# Reading a Binding Site: An Antibody Against Gamma-Glutamylcyclotransferase

## The target and its site

The target is gamma-glutamylcyclotransferase from Clostridiaceae, shown here as a sequence that may be one domain of the protein. Enzymes of this family release 5-oxoproline from gamma-glutamyl compounds.

Target sequence: MTQKIFVYGSLMKGFFNYNNYLKDKIKSRKLAKVKGELYHLDNKGYPALLEGDDDVFGELIEIEDFDKNLVSLDTLEGYIEKNSELNEYNRVIKDIKLLDNEKILKAYVYSFNLKNIQNRNAKKTYIPSGSWREYMKVKSKRVI

The binder is an antibody Fv, a heavy and a light variable domain, with each chain numbered sequentially as shown.

Starting design: VH: DVQLQESGPGLVKPSQSLSLTCTVTGYSTDSDYDVNWIRQFPGNKLEWMGYISVYLQSYYNPSLKSRISITRDTSKNQFFLQLNSVTTEDTATYYCAIDDIDFDYWGQGTLVTVSA VL: DIVLTQSPTIMSVSPGEKVTLTCSASSSVDNYGIYWYQQKPGSSPKVWIYSASNLASGVPARFSGSGSGTSYSLTISSMEAEDAASYFCLQLTVGGNTFGGGTKLELK

In silico complex, binder last:
Amino acid sequence: MTQKIFVYGSLMKGFFNYNNYLKDKIKSRKLAKVKGELYHLDNKGYPALLEGDDDVFGELIEIEDFDKNLVSLDTLEGYIEKNSELNEYNRVIKDIKLLDNEKILKAYVYSFNLKNIQNRNAKKTYIPSGSWREYMKVKSKRVI
Amino acid sequence: DVQLQESGPGLVKPSQSLSLTCTVTGYSTDSDYDVNWIRQFPGNKLEWMGYISVYLQSYYNPSLKSRISITRDTSKNQFFLQLNSVTTEDTATYYCAIDDIDFDYWGQGTLVTVSA
Amino acid sequence: DIVLTQSPTIMSVSPGEKVTLTCSASSSVDNYGIYWYQQKPGSSPKVWIYSASNLASGVPARFSGSGSGTSYSLTISSMEAEDAASYFCLQLTVGGNTFGGGTKLELK
């Protein structure tokens, strides 16, 4: 059973959910990637991971008090229960590849739930680079 | 705190490759930053050459794309610029830089002269 | 590619005078991607104005930036000796950056 989480959006270091949910709770943080397709949710300001064959870049984290903090992350991500159509994101297990040594580990990932009807209609922009950090670097400079 | 230092040969012959190293100090080893390479020609014109992201994705000025490579040693805070097939028009002061929204960190620059 | 043109190449200004430096883009650009850099002799460039109109940390309030579309300006309300420097505009593009040719501002 994994106690690792892969984050690719607002929970990454330097983004707006990191300080409230992860800062001071990190046991380890490593740069990593997952297979998928990455989108920016235009009206929400955070990303969505869908199934696909692209490299999607992010961070593999290990957090203190895993079971307690996982509940907080589930609440943030709108994960209610397995297979619910009400989930905004589904918490699933995926293979994660580390950038420094190419080791493959299993971790939880919050994937965008297309069974949620509001999500199916969400406006989104495809990110071909697989990096929300790079997308927001350009977008932040354009907005700020 | 944060300092960048460019290093490498100051003289390169035409048709050879220019290779420079940027060493970053004062950042923690787990800090996320992207490193740009910029050059300044004799006449003060600046040219952005490219950058490498923390994820090892490189982005290049289209005018240089066929002959430039920017890489990083992930075990060290070192970043590398290689420019192939140089001519005397590549004579410039070369900078590495970490950009931020309201300030940035630049190295002092290193002059590279391309001369027979 | 977008070309940034700065005019004039050299400007001489007396202390206390208003200064306006211009940056013209070959096609329309988002003002959020427009930056200005100041460079003094012997030093590397420093970001001075970001996103067309925001002053970088430590920049005196006599500086301002404005513009949209293809036309951008850096203004100094009252020239001081320490403002003599070269000023470059920069435009951020997807996967890249483009600098203008620069304006050298001299004290008369």

Every structure and every outcome below is computed; none has been measured, so whether any design really binds is unknown.

The site joins a strand surface, including target Arg29, Leu31, Phe57 and Glu59, to a helix carrying Arg133, Glu134 and Lys137. Positive charge dominates, but Glu59 and Glu134 interrupt it, and Leu31, Phe57 and Leu99 offer a greasy patch. In the starting model, heavy Asp32 pairs with Arg29 and Arg133, heavy Asp34 and Asp99 pair with Lys137, and heavy Tyr55 covers the greasy patch.

## The acidic residues of CDR-H1

Round 1 makes two heavy substitutions, p.Asp32Ile/p.Asp34Glu. Asp32 forms salt bridges with target Arg29 and Arg133 but sits near the like charge of Glu59. Asp34 bridges to Lys137, close to Glu134. What happens when one acid becomes greasy and the other grows longer?

Result: the pair is predicted to impair binding, and the starting design remains the best so far. The model no longer places either residue dependably. Ile32 cannot pair with the arginines, which may be part of the reason, though the two changes are not separated.

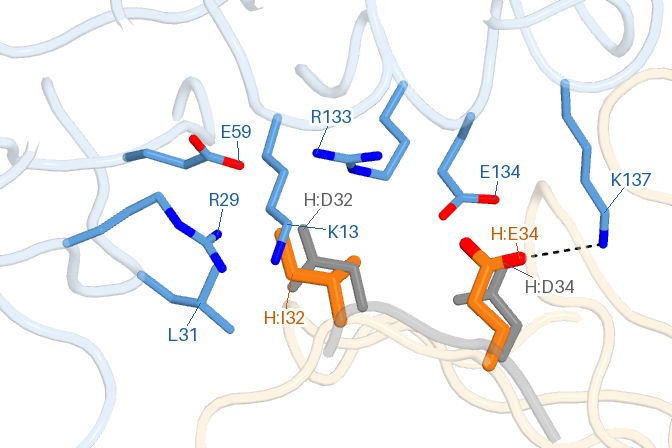
Close-up of heavy p.Asp32Ile/p.Asp34Glu, with the old side chains gray, the new ones orange and target residues, including Arg29, Arg133 and Lys137, blue. These views use one predicted model apiece and draw its polar contacts as dashes; only those that persist from model to model count as bonds in the text.

## The edges of CDR-H2 and CDR-L3

Round 2 combines heavy p.Ser53Thr with light p.Leu92Val. Ser53, in CDR-H2, only grazes target Glu134, and Leu92, in CDR-L3, has no lasting contact. Can small changes at the rim matter?

Result: computed binding goes up, and both substitutions are carried forward. Thr53 still only grazes Glu134, while Val92 lightly meets Val138. These contacts are too slight to explain the gain.

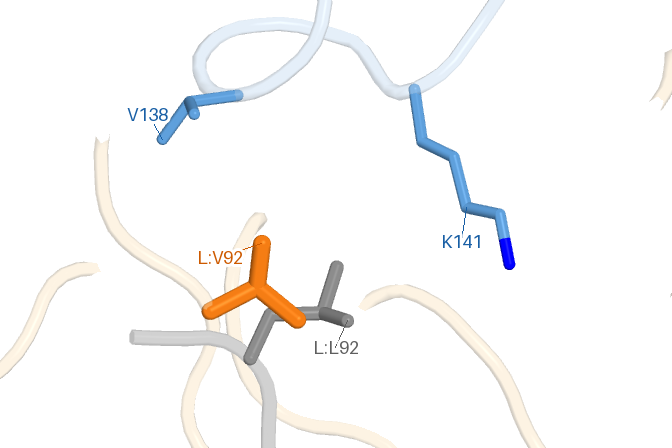
Close-up of light p.Leu92Val, with target residues Val138 and Lys141.

## CDR-H3 and its neighbors

Round 3 makes three heavy substitutions, p.Thr29Pro/p.Ile101Leu/p.Asp102Glu. Thr29 (CDR-H1) and Asp102 (CDR-H3) have no steady contact, and Ile101 (CDR-H3) lightly touches target Ile144. Does reshaping these loops, with the greasy and acidic characters of 101 and 102 kept, change anything?

Result: a predicted gain, so all three join the best design so far. Leu101 now lies lightly against Lys141, while Pro29 and Glu102 still make no steady contact. The contacts leave the improvement largely unexplained.

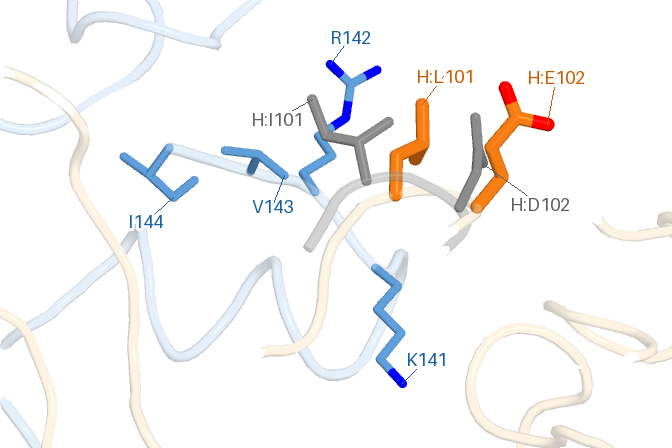
Close-up of heavy p.Ile101Leu/p.Asp102Glu, with target residues Lys141, Arg142, Val143 and Ile144.

Round 4 pairs heavy p.Ser31Gly/p.Phe103Tyr with light p.Gly95Tyr. None of the three original residues, in CDR-H1, CDR-H3 and CDR-L3, steadily touches the target. Are such positions free to change?

Result: predicted affinity is much lower, and the best design so far stands. None of the new residues has a trustworthy position. With no contacts lost, the cause is unclear; the new bulk of light Tyr95 is one suspect.

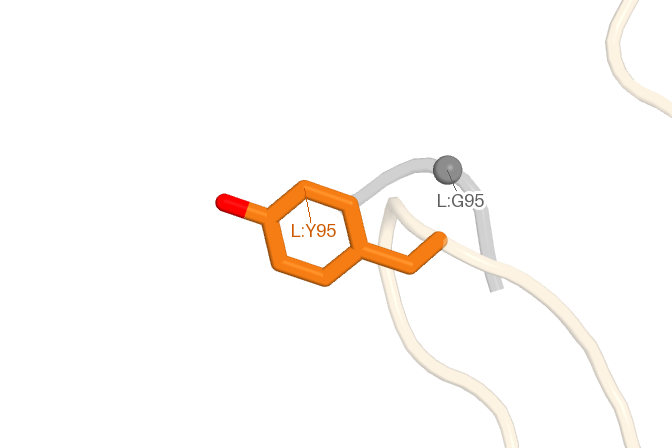
Close-up of light p.Gly95Tyr, where no target residue is close enough to be drawn.

## The helix and the greasy patch

Round 5 makes heavy p.Asp34Asn/p.Tyr59Thr/p.Leu101Ile. In the best design so far, Asp34 bridges to both Arg133 and Lys137 of the target, Tyr59 (CDR-H2) lies against Glu134, and Leu101 grazes Lys141. Can a neutral residue and two smaller or reshaped ones stand in?

Result: computed binding goes down sharply, and nothing is carried forward. The predicted complex loses its definition at all three positions. Asn34 has no charge to offer the two basic residues, a likely contributor.

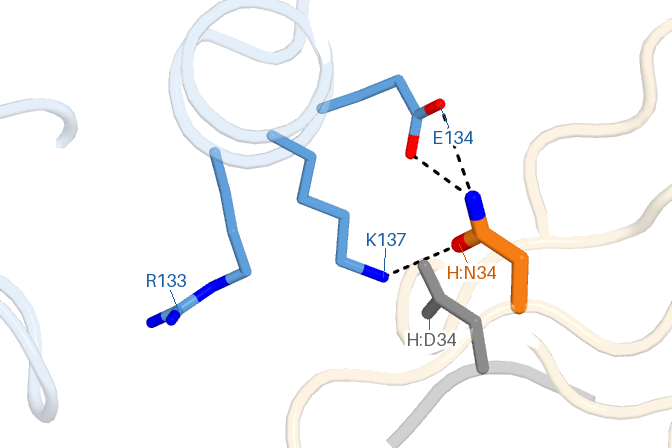
Close-up of heavy p.Asp34Asn, with target residues Arg133, Glu134 and Lys137.

Round 6 joins heavy p.Tyr59Gly/p.Asp100Phe to light p.Tyr35Met. Tyr59 again covers target Glu134, Asp100 in CDR-H3 has no steady contact, and light Tyr35 in CDR-L1 brushes Lys141. How much does the interface depend on these side chains?

Result: the trio is predicted to impair binding severely, so the best design so far is unchanged. No reliable arrangement emerges. Gly59 has no side chain to cover Glu134, which may contribute, but the share of each change is unknown.

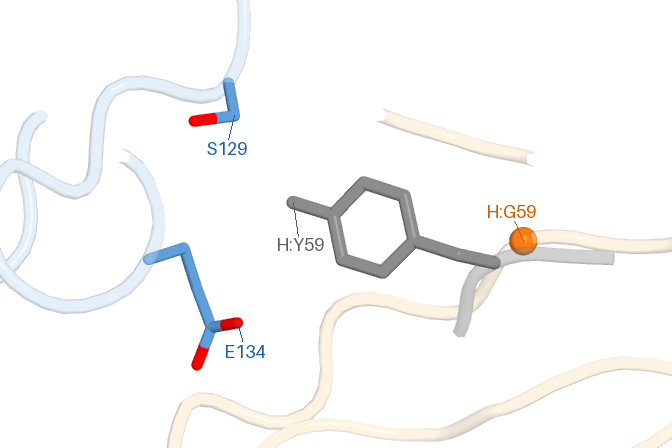
Close-up of heavy p.Tyr59Gly, with target residues Ser129 and Glu134.

Round 7 combines heavy p.Val54Trp/p.Tyr55Phe with light p.Asp30Trp. Val54 rests on target Leu31. Tyr55 spans Leu31, Phe57, Leu99, Ser131 and Arg133. Light Asp30 has no steady contact. Does more aromatic surface suit the greasy patch?

Result: there is a large predicted loss, and all three are set aside. The model cannot settle the new residues against the target. Trp54 is far bulkier than valine and may not fit against Leu31, though the other two changes could share the blame.

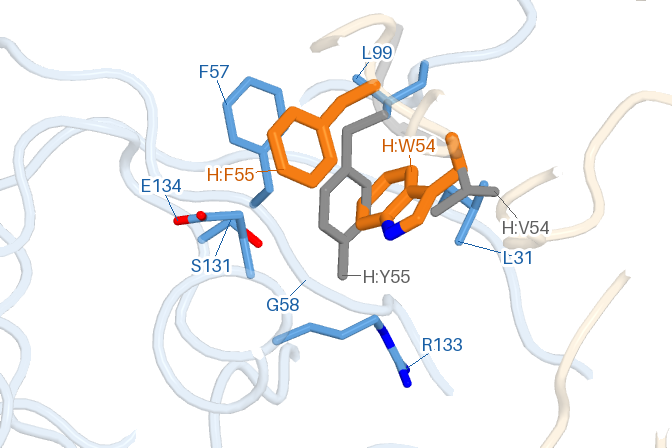
Close-up of heavy p.Val54Trp/p.Tyr55Phe, with target residues including Leu31, Phe57, Leu99 and Arg133.

Round 8 makes heavy p.Thr53His/p.Asp104Leu. Thr53 touches target Arg133 and Glu134 only lightly, and Asp104 in CDR-H3 has no steady contact. Would a larger ring at 53 and a greasy residue at 104 help?

Result: predicted affinity is far lower, and Thr53 and Asp104 stay. Neither replacement finds a dependable place. The weak original contacts do not explain so large a drop.

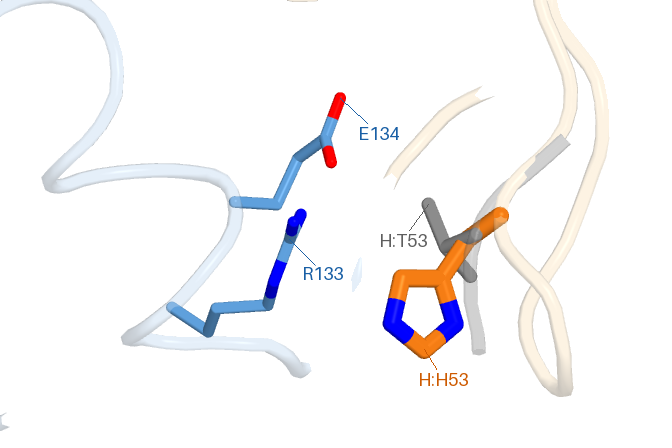
Close-up of heavy p.Thr53His, with target residues Arg133 and Glu134.

Round 9 makes heavy p.Asp30Tyr/p.Tyr51Gly/p.Asp100Pro. Asp30 in CDR-H1 lightly touches target Lys13 and Arg29, Tyr51 in CDR-H2 packs against Glu134 and hydrogen-bonds to it, and Asp100 makes no steady contact. Can the site do without these groups?

Result: computed binding falls steeply, and the best design so far is kept. Confidence in the modelled interface is lost. Gly51 can supply neither the ring nor the side-chain hydrogen bond of Tyr51, a plausible part of the cause.

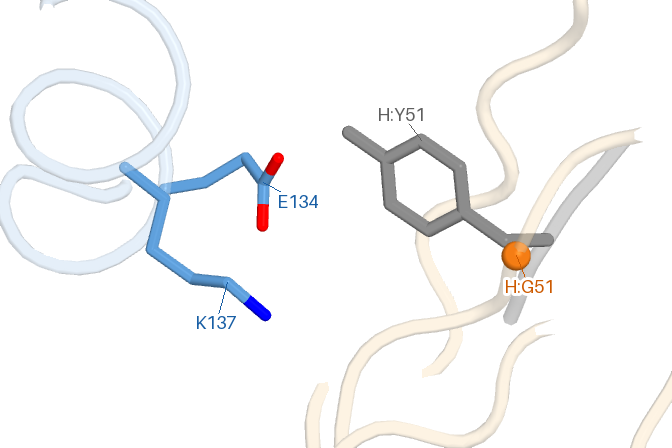
Close-up of heavy p.Tyr51Gly, with target residues Glu134 and Lys137.

## CDR-H3 meets the light chain

Round 10 returns to heavy p.Phe103Tyr with light p.Gly95Tyr, this time leaving Ser31 alone. Neither original residue steadily touches the target. What does the pair do without the glycine?

Result: it is predicted to impair binding, though less severely than the trio of round 4, and it is not kept. Both tyrosines remain without steady contacts, so the contacts give no reason. The comparison suggests that p.Ser31Gly adds to the loss when these two tyrosines are present.

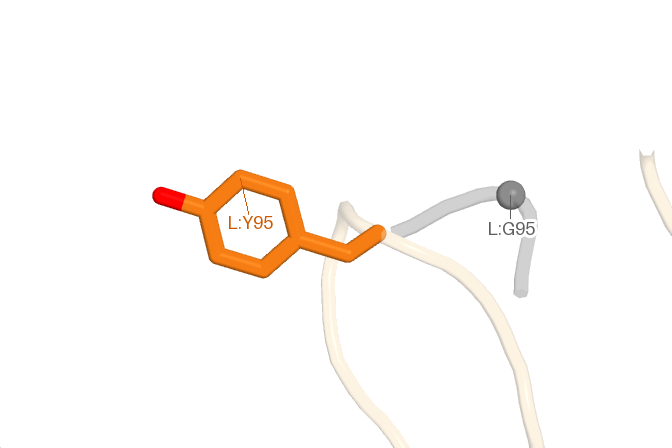
Close-up of light p.Gly95Tyr, with the old binder laid onto the new pose and no target residue close enough to be drawn.

Round 11 combines heavy p.Gln57Glu/p.Tyr59Glu with light p.Tyr32Gln. Gln57 packs on target Phe57 and its side chain hydrogen-bonds to the backbone of Ser129. Tyr59 covers Glu134, and light Tyr32 grazes Val138 and Ser140. Are two more acids welcome here?

Result: a large predicted loss, with none of the three retained. The binder shifts. Glu57 still packs on Phe57 but loses the hydrogen bond, Glu59 has no steady contact, and light Gln32 moves to Arg142 and Val143. Heavy Asp99 bridges to Lys141, yet Tyr51 leaves Glu134. Added negative charge near Glu134 may be unfavorable.

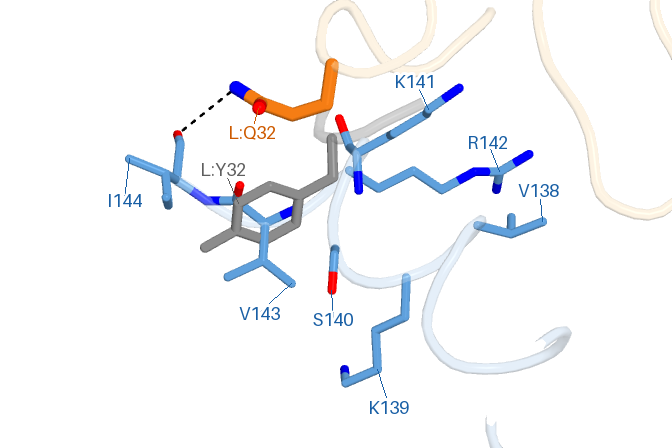
Close-up of light p.Tyr32Gln, with target residues including Val138, Lys141, Arg142 and Val143.

Round 12 makes heavy p.Ser31Gly/p.Phe103Tyr/p.Asp104Glu. All three original residues lack steady target contacts, and light Gly95 is untouched. Does this new combination behave like the earlier ones?

Result: computed binding goes up, and all three substitutions enter the best design so far. The pose shifts: Glu104 forms a salt bridge with Lys141, and Tyr103 packs on Ile144 while its backbone bonds to that of Arg142. Leu101 reaches Gly14, although Tyr51 and Tyr59 leave Glu134 and Val54 leaves Leu31. The longer acid at 104 may help by reaching the lysine.

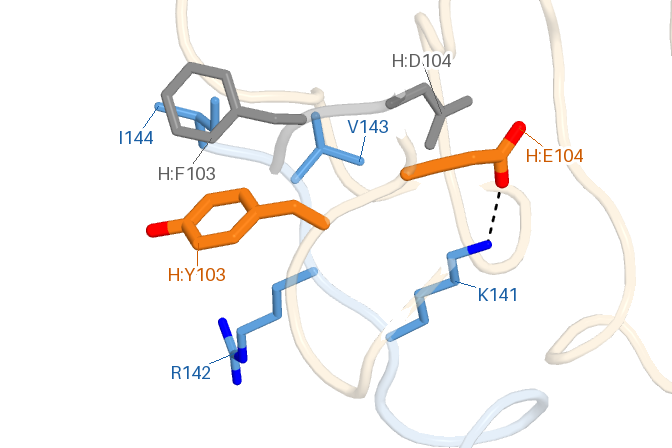
Close-up of heavy p.Phe103Tyr/p.Asp104Glu, with target residues Lys141, Arg142, Val143 and Ile144.

Round 13 combines heavy p.Ser58Thr with light p.Asp30Glu/p.Asn97Lys. In the shifted pose, light Asp30 bridges to target Lys139, while heavy Ser58 and light Asn97 have no steady contact. Is that new salt bridge worth protecting?

Result: there is a further predicted gain, and all three are carried forward. Yet Glu30 makes no steady contact, nor do Thr58 and Lys97. Light Val94 now packs on Val138, while the backbone bonds of heavy Glu102 and Tyr103 and the packing of Glu104 on Lys141 disappear. The contacts do not account for the improvement.

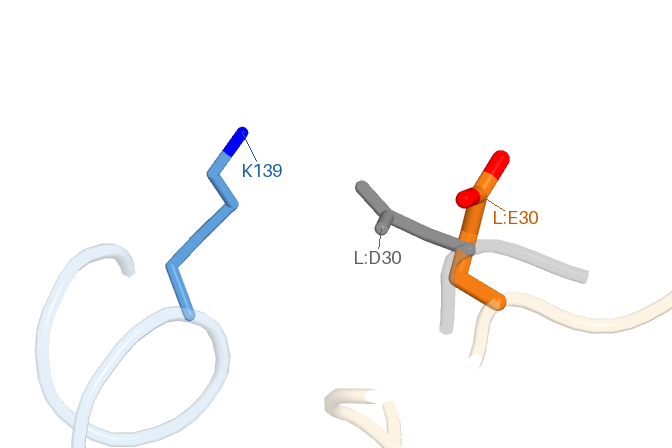
Close-up of light p.Asp30Glu, with target residue Lys139.

Round 14 makes heavy p.Asp34Tyr/p.Asp100Asn/p.Leu101Lys. Asp34 bridges to target Arg133 and Lys137, Asp100 lightly touches Arg133, Lys137 and Lys141, and Leu101 packs on Gly14, Phe15 and Lys137. What if this acidic and greasy corner turns neutral and basic?

Result: predicted affinity is much lower, and the best design so far stays as it was. The new side chains have no dependable positions. The trio removes two negative charges and adds a positive one beside a basic surface, a likely source of trouble.

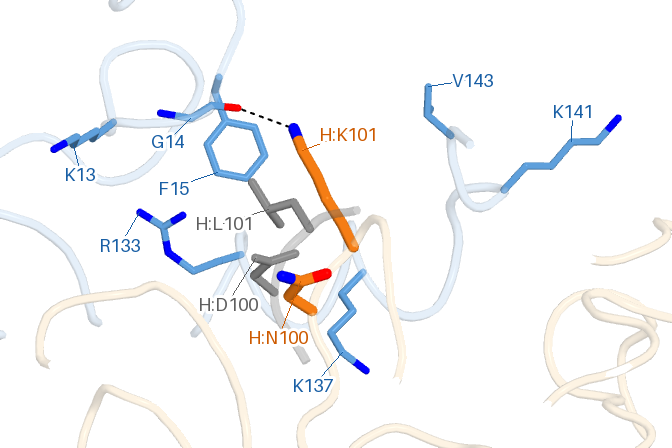
Close-up of heavy p.Leu101Lys/p.Asp100Asn, with target residues including Phe15, Arg133, Lys137 and Lys141.

## The assembled interface

The overall best is the design that emerged from round 13, with a large computed improvement over the start.

Final design: VH: DVQLQESGPGLVKPSQSLSLTCTVTGYSPDGDYDVNWIRQFPGNKLEWMGYITVYLQTYYNPSLKSRISITRDTSKNQFFLQLNSVTTEDTATYYCAIDDLEYEYWGQGTLVTVSA VL: DIVLTQSPTIMSVSPGEKVTLTCSASSSVENYGIYWYQQKPGSSPKVWIYSASNLASGVPARFSGSGSGTSYSLTISSMEAEDAASYFCLQVTVGGKTFGGGTKLELK

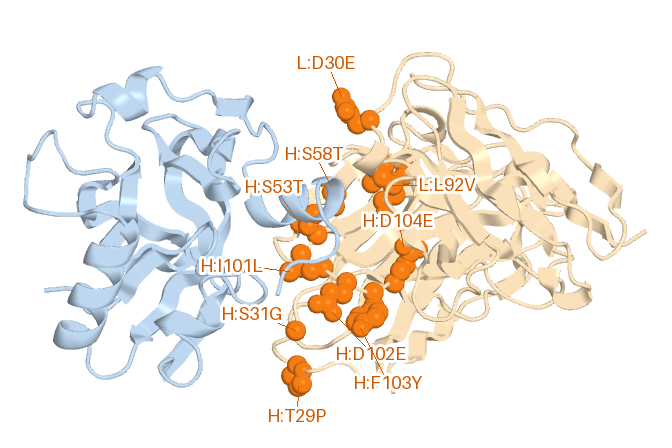
The whole final complex, with the target pale blue, the binder pale orange and the side chains that differ from the start shown as orange spheres.

## What this target wants from a binder

The predictions favor acids facing the basic surface. In the final model, heavy Asp30 pairs with Lys13, Asp34 with Arg133 and Lys137, and Asp99 with Lys137. Each replacement tried at 34 (Glu, Asn and Tyr) came with a predicted loss, always in company. Asp99 was never varied. Asp32 now contributes a backbone hydrogen bond to Arg133.

The greasy patch favors a compact Val54 beside a broad Tyr55, with Gln57 packing on Phe57 and its side chain bonding to the backbone of Ser129. At heavy 101, leucine sits well against Gly14, Phe15 and Lys137; isoleucine and lysine both appeared in weaker combinations. On the light chain, Tyr32, Tyr50 and Val94 add packing around Val138, Lys139 and Lys141.

The predictions advise against extra acid near Glu134, a bulky residue at heavy 54, and loss of charge at heavy 34. Light Tyr95 is suspect, having appeared in two weakened combinations. Since most substitutions came in groups, these are leanings rather than rules, and rounds 2 and 13 show that a predicted gain can arrive without a contact that explains it.